Editing a minibinder against an ester cyclase from Nonomuraea

Target sequence: MKDVVMRLYDEVLNQGKLEVADEIIASTLSTAPNDPPGPERVKQISTHIRSALPDMHFDIQDMIAEDNKVATRWILSGTHTGTFFGVPPTNQPVEIRACVIFELKDNQITNLWPVLDTSTLRPT

Starting binder sequence: SRKARVKLLKEILSEAFGPFYDAYVESMQDEIDEMTEEEEREAEKEYQEILREAKDDPELYRQAREFEKAYGKRTLLYRLKMGLEILDKQ

All structures and outcomes here are computed predictions, and none has been tested by experiment.

What does E15R/E66R/R79Y do to the starting binder? Its loop residue E15 hydrogen-bonds to target H48 and packs on F85 and G86, R79 in helix 5 hydrogen-bonds to the backbone of that same pair, and E66 has no steady contact. The variant ranks lower, with no reliable placement on the target. Losing hydrogen bonds may matter, but the edits cannot be separated.

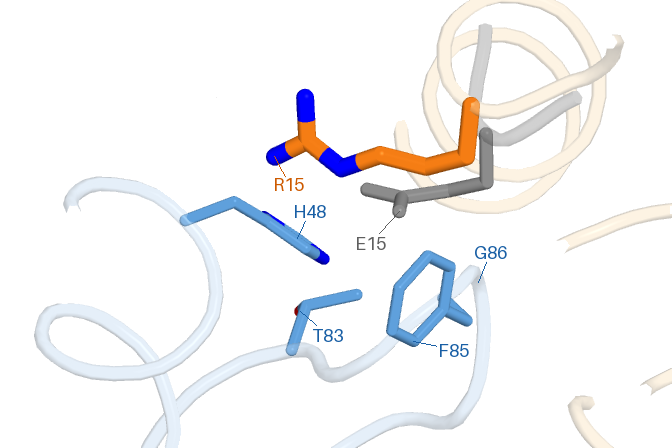
E15R is shown with target H48, T83, F85 and G86, with the old side chain gray, the new one orange and the target's residues blue. Throughout, dashed lines are the polar contacts of just the one model drawn; the discussion ignores those that don't recur across predictions.

Next, what about I12H in helix 1, where the binder's isoleucine only grazes target G86? The predicted effect is negative. Histidine also grazes G86, but binder R79 loses its hydrogen bond to that residue and binder M82 leaves target V87. A polar ring may unsettle the packing that positions helix 5.

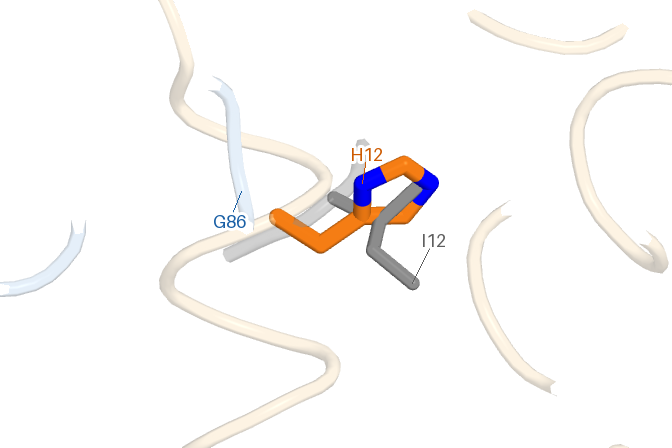
I12H is shown beside target G86.

Binder M28, in helix 2, lies against target R122. How does M28L compare? It ranks higher and becomes the incumbent, the best design so far and the base for further edits. Leucine keeps the same contact, so the reason is unclear, though a less flexible, helix-friendly side chain may sit more steadily against the arginine's carbon chain.

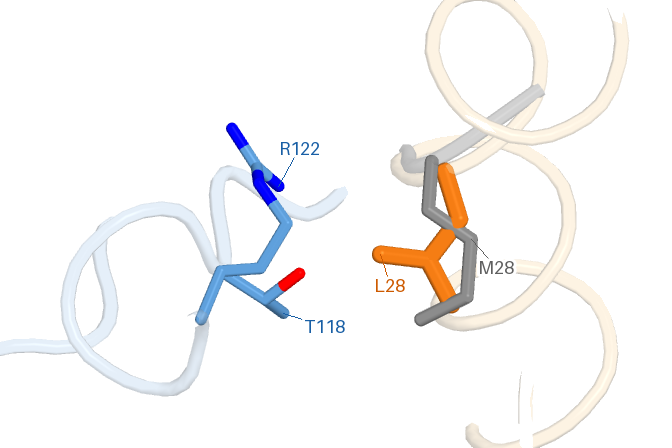
M28L is shown with target T118 and R122.

Does A70R matter, given that this helix 4 alanine has no lasting contact with the target? The ranking is essentially unchanged, and the incumbent stays. Arginine makes no steady contact either, probably because the position lies away from the interface.

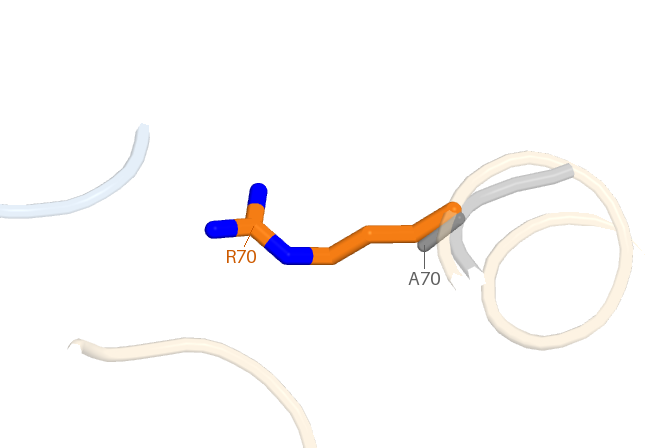
A70R is shown with no target residue close enough to draw.

What happens with A23G/I86M/L87I? Binder A23 in helix 2 rests on target P114 and L116, while in helix 5, I86 packs on target P88, T90 and P123, and L87 on P88. The predicted effect is strongly negative, and the complex has no trustworthy pose. Glycine removes a methyl group and tends to loosen helices, but the reshaped helix 5 side chains could also be responsible.

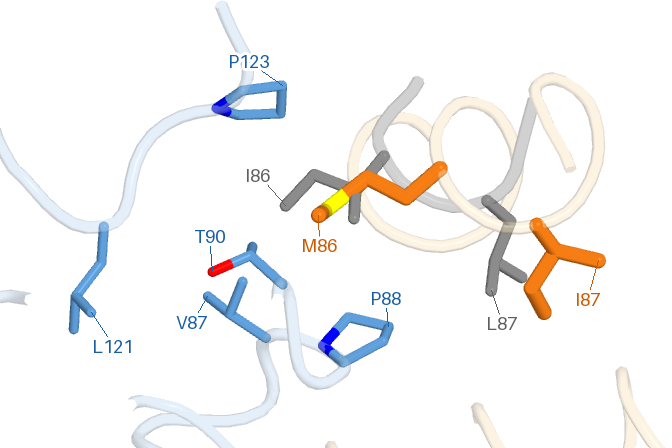
I86M and L87I are shown with target V87, P88, T90, L121 and P123.

How does the binder take Y21L/R79L/M82I? Y21 in helix 2 packs on target F85, R79 bonds to the target backbone at F85 and G86, and M82 reaches target V87, R122 and P123. This design ranks far lower. L21 hardly reaches F85, L79 has no steady contact, and I82 keeps only R122. Binder I12 gains packing on G86, while binder E31 loses its packing on R122. The shorter side chains probably loosen the hold on the target's loops.

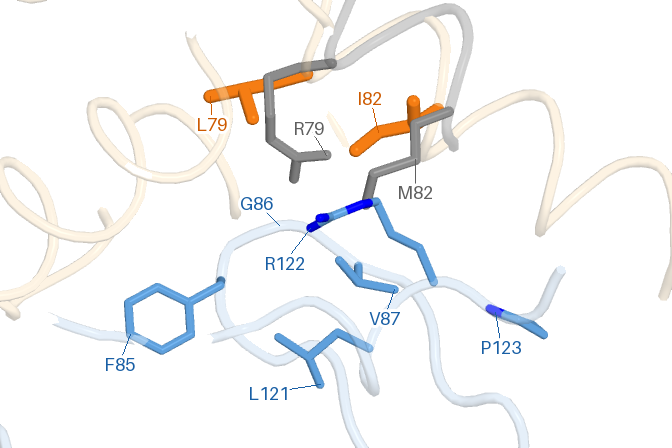
M82I and R79L are shown with target F85, G86, V87, L121, R122 and P123.

At the binder's tip, Q90 hydrogen-bonds to the backbone of target P89. What comes of Q90R? It ranks below the incumbent. Arginine keeps the bond, binder I12 gains packing on target G86, and binder S27 adds a backbone hydrogen bond to target R122. These contacts do not explain the drop.

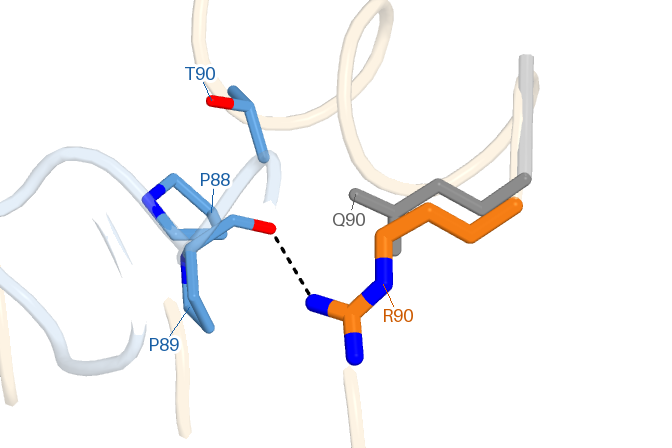
Q90R is shown with target P88, P89 and T90.

And Y24L/E31Y/E85Q? In helix 2, binder Y24 packs on target F85 and T118, and E31 packs on and forms a salt bridge with target R122. Binder E85 in helix 5 just brushes target P123. The predicted effect is large and negative. L24 keeps only T118, Y31 packs without the salt bridge, and binder R79 loses its bond to target G86. New packing by Q85 on P123, and by binder I12 and M82 on target G86 and L121, apparently cannot compensate.

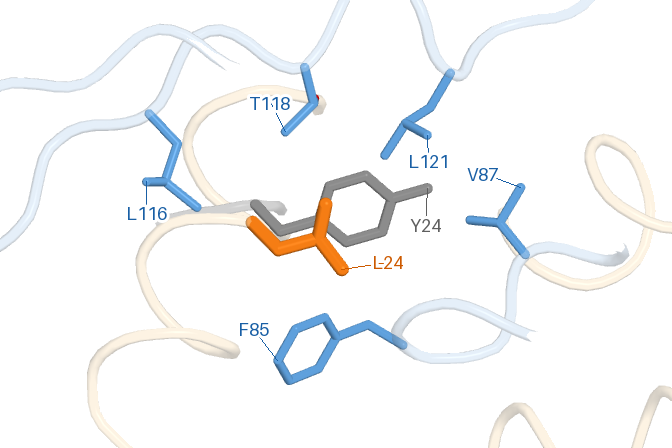
Y24L is shown with target F85, V87, L116, T118 and L121.

Binder F20 in helix 2 sits on the target's strand residues L112, P114 and L116. What does F20W change? The design ranks about level, so F20 stays. Tryptophan keeps these contacts and adds target W74 and V100. This nonpolar surface seems to have room for the larger ring without rewarding it.

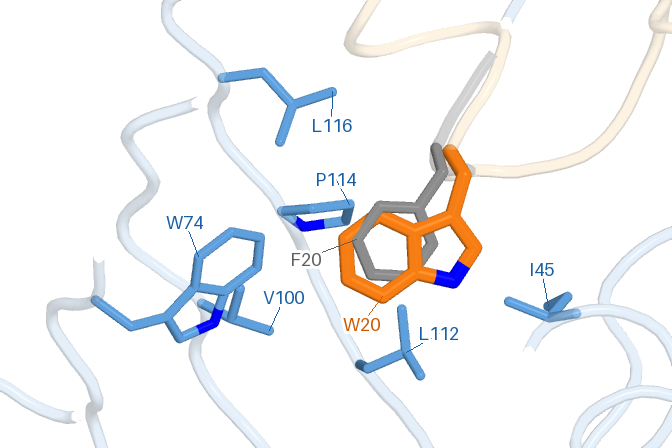
F20W is shown with target I45, W74, V100, L112, P114 and L116.

What does Y24H do by itself, at the binder tyrosine that spans target F85 and T118? The ranking falls steeply, and no dependable pose emerges. Histidine is smaller and more polar, so the position probably needs a large, mostly nonpolar ring. That would also fit the round in which leucine loses F85.

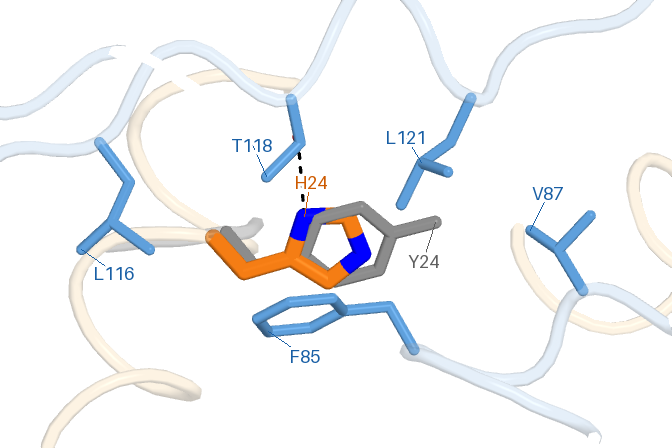
Y24H is shown with target F85, V87, L116, T118 and L121.

How does P19A/Y21K/E31R fare? All lie in the binder's helix 2, where P19 packs on target T31, L112 and P114, Y21 on F85, and E31 pairs with R122. The predicted effect is sharply negative, leaving the binder's placement uncertain. Reduced nonpolar packing and a positive charge facing R122 are both plausible causes, though neither is isolated.

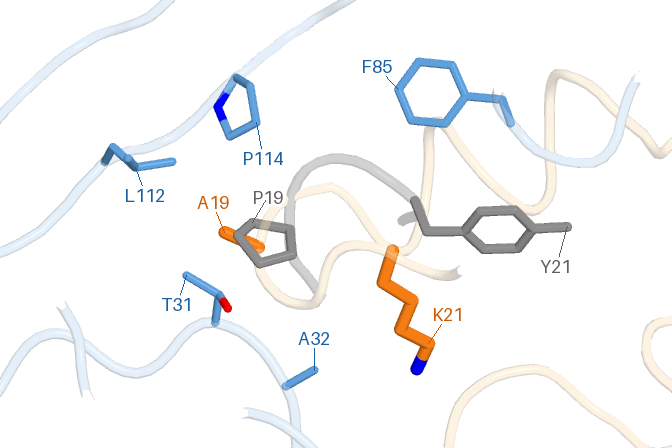
P19A and Y21K are shown with target T31, A32, F85, L112 and P114.

What about E85Q alone, where the binder's glutamate skims target P123? The predicted effect is neutral, and the edit is not kept. Glutamine packs on P123, but charge seems unimportant here. This suggests that the earlier drop with Y24L/E31Y/E85Q comes from one or both of the other edits.

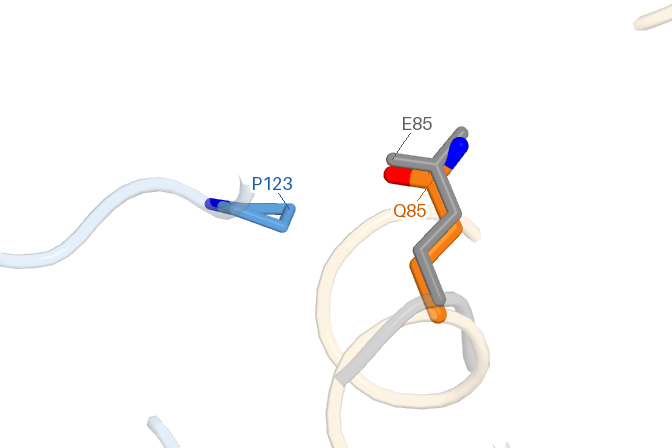
E85Q is shown beside target P123.

Binder S27 in helix 2 hydrogen-bonds to target T118. Where does S27D land? It ranks higher and takes over as the incumbent, carrying M28L along. Aspartate hydrogen-bonds to both the side chain and backbone of T118, packs on target L116 and D117, and forms a salt bridge with target R122. These gains apparently outweigh the nearby negative charge of D117.

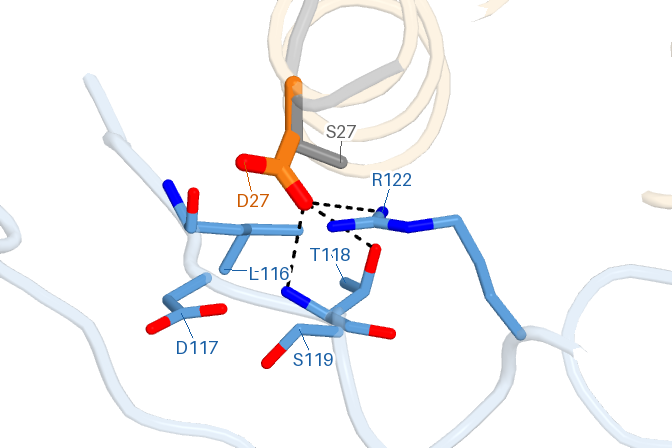
S27D is shown with target L116, D117, T118, S119 and R122.

How does F20W behave on this incumbent, whose F20 touches target V100 as well as L112, P114 and L116? Again the ranking barely moves, and phenylalanine remains. Tryptophan adds target W74, but the smaller ring seems to cover the surface well enough.

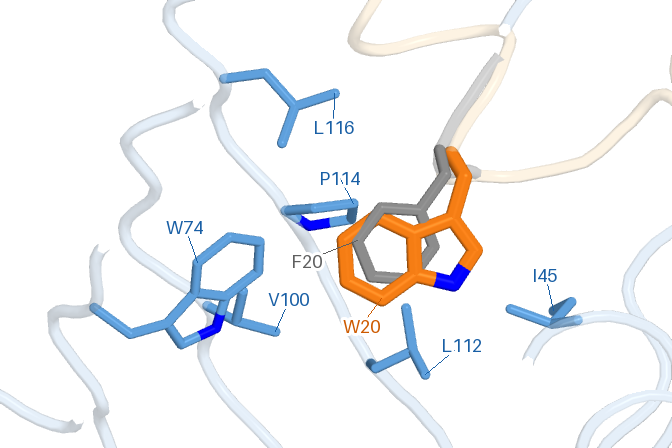
F20W is shown again with target I45, W74, V100, L112, P114 and L116.

What follows from E11D/E15V/F17Q? Binder E11 in helix 1 packs on and hydrogen-bonds to target T83. In the following loop, E15 bonds to target H48 and the backbone of F85 and G86 and packs on F85, while F17 lightly touches target T31, A32 and R41. The predicted effect is positive, and all these edits enter the incumbent. D11 keeps its hold on T83, V15 only grazes F85 and G86, and Q17 stays peripheral, now also brushing target D35. The contacts do not explain the gain, and no single edit can be credited, but E15's hydrogen bonds appear dispensable here.

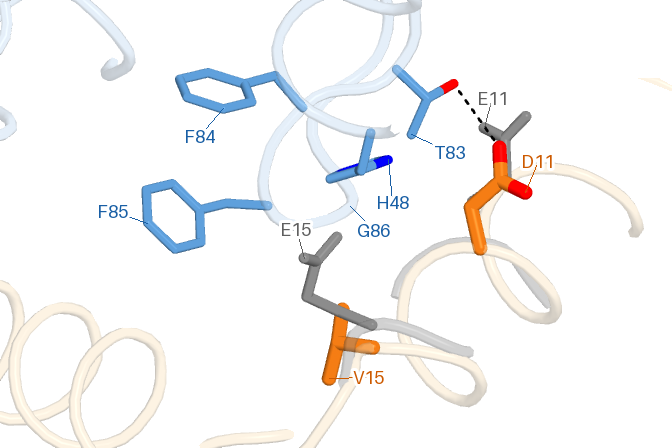
E15V and E11D are shown with target H48, T83, F84, F85 and G86.

What is the effect of D11S/Y21V/M82I? Binder D11 holds target T83, Y21 packs on F85, and M82 lies on V87, R122 and P123. The variant ranks much lower. S11 merely brushes T83 and G86, V21 scarcely meets F85, and I82 retains only R122. Binder R79 loses its bond to G86, although binder I12 and F20 gain packing on G86 and F85. As with Y21L/R79L/M82I, shorter side chains seem to weaken the grip on these loops, but the blame cannot be divided.

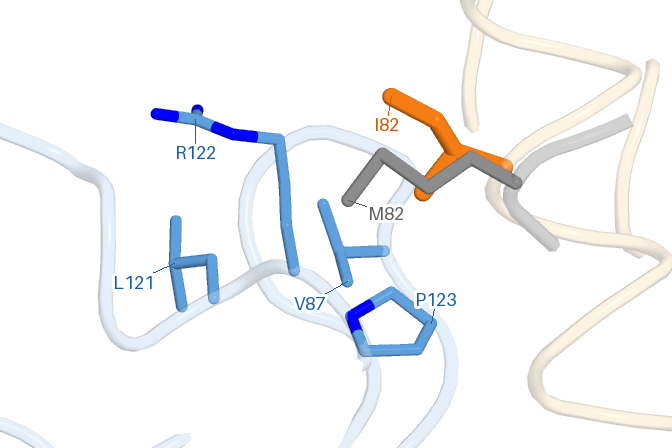
M82I is shown with target V87, L121, R122 and P123.

Binder D27 packs on target L116 and D117, hydrogen-bonds to T118 and pairs with R122. How does D27M turn out? The predicted effect is heavily negative, with no convincing pose. Methionine is longer and cannot replace those polar interactions. Since serine is workable and aspartate ranks higher, the site probably suits a short hydrogen-bonding side chain, preferably an acidic one.

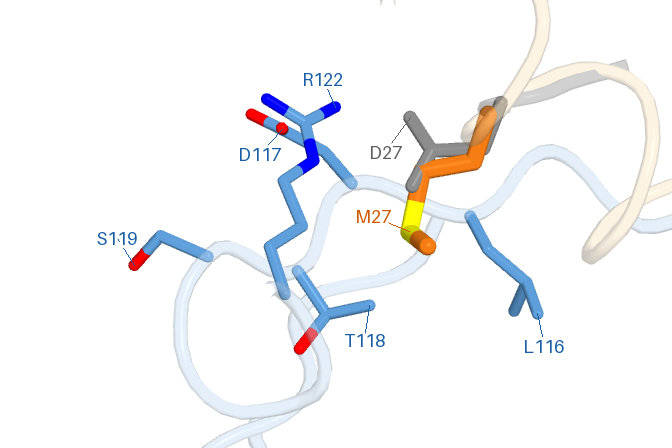
D27M is shown with target L116, D117, T118, S119 and R122.

The best design overall carries E11D/E15V/F17Q/S27D/M28L. It ranks far higher than the start, and its interface is predicted with confidence.

Final binder sequence: SRKARVKLLKDILSVAQGPFYDAYVEDLQDEIDEMTEEEEREAEKEYQEILREAKDDPELYRQAREFEKAYGKRTLLYRLKMGLEILDKQ

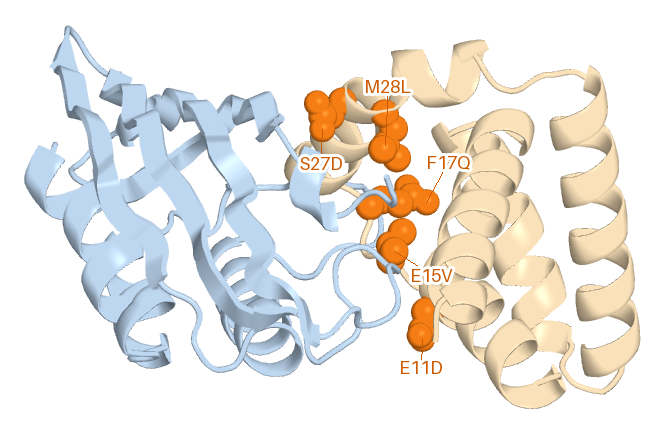
The whole final complex is shown with the target pale blue, the binder pale orange and the side chains that differ from the start as orange spheres.

What does this target want from a binder? The predictions favor a helix 2 that lays nonpolar P19, F20 and A23 on the target's strand around P114, with tryptophan at binder position 20 offering no advantage. They favor tyrosine at binder position 24, spanning target F85 and T118, and, around target R122, aspartate at binder position 27 and leucine at 28.

Other preferences are less certain because they rest on combined edits. The favored design keeps aromatic Y21 on target F85, acidic D11 at target T83 and acidic E31 at target R122. Its helix 5 offers R79 as a hydrogen-bond donor to the target backbone at F85 and G86, and nonpolar M82, I86 and L87 to the target's loops around P88 and P123.

On the binder, the predictions argue against histidine at 12 or 24, methionine at 27, arginine at 90, and shortening 21 and 82 together. Extra contacts alone do not ensure a higher rank.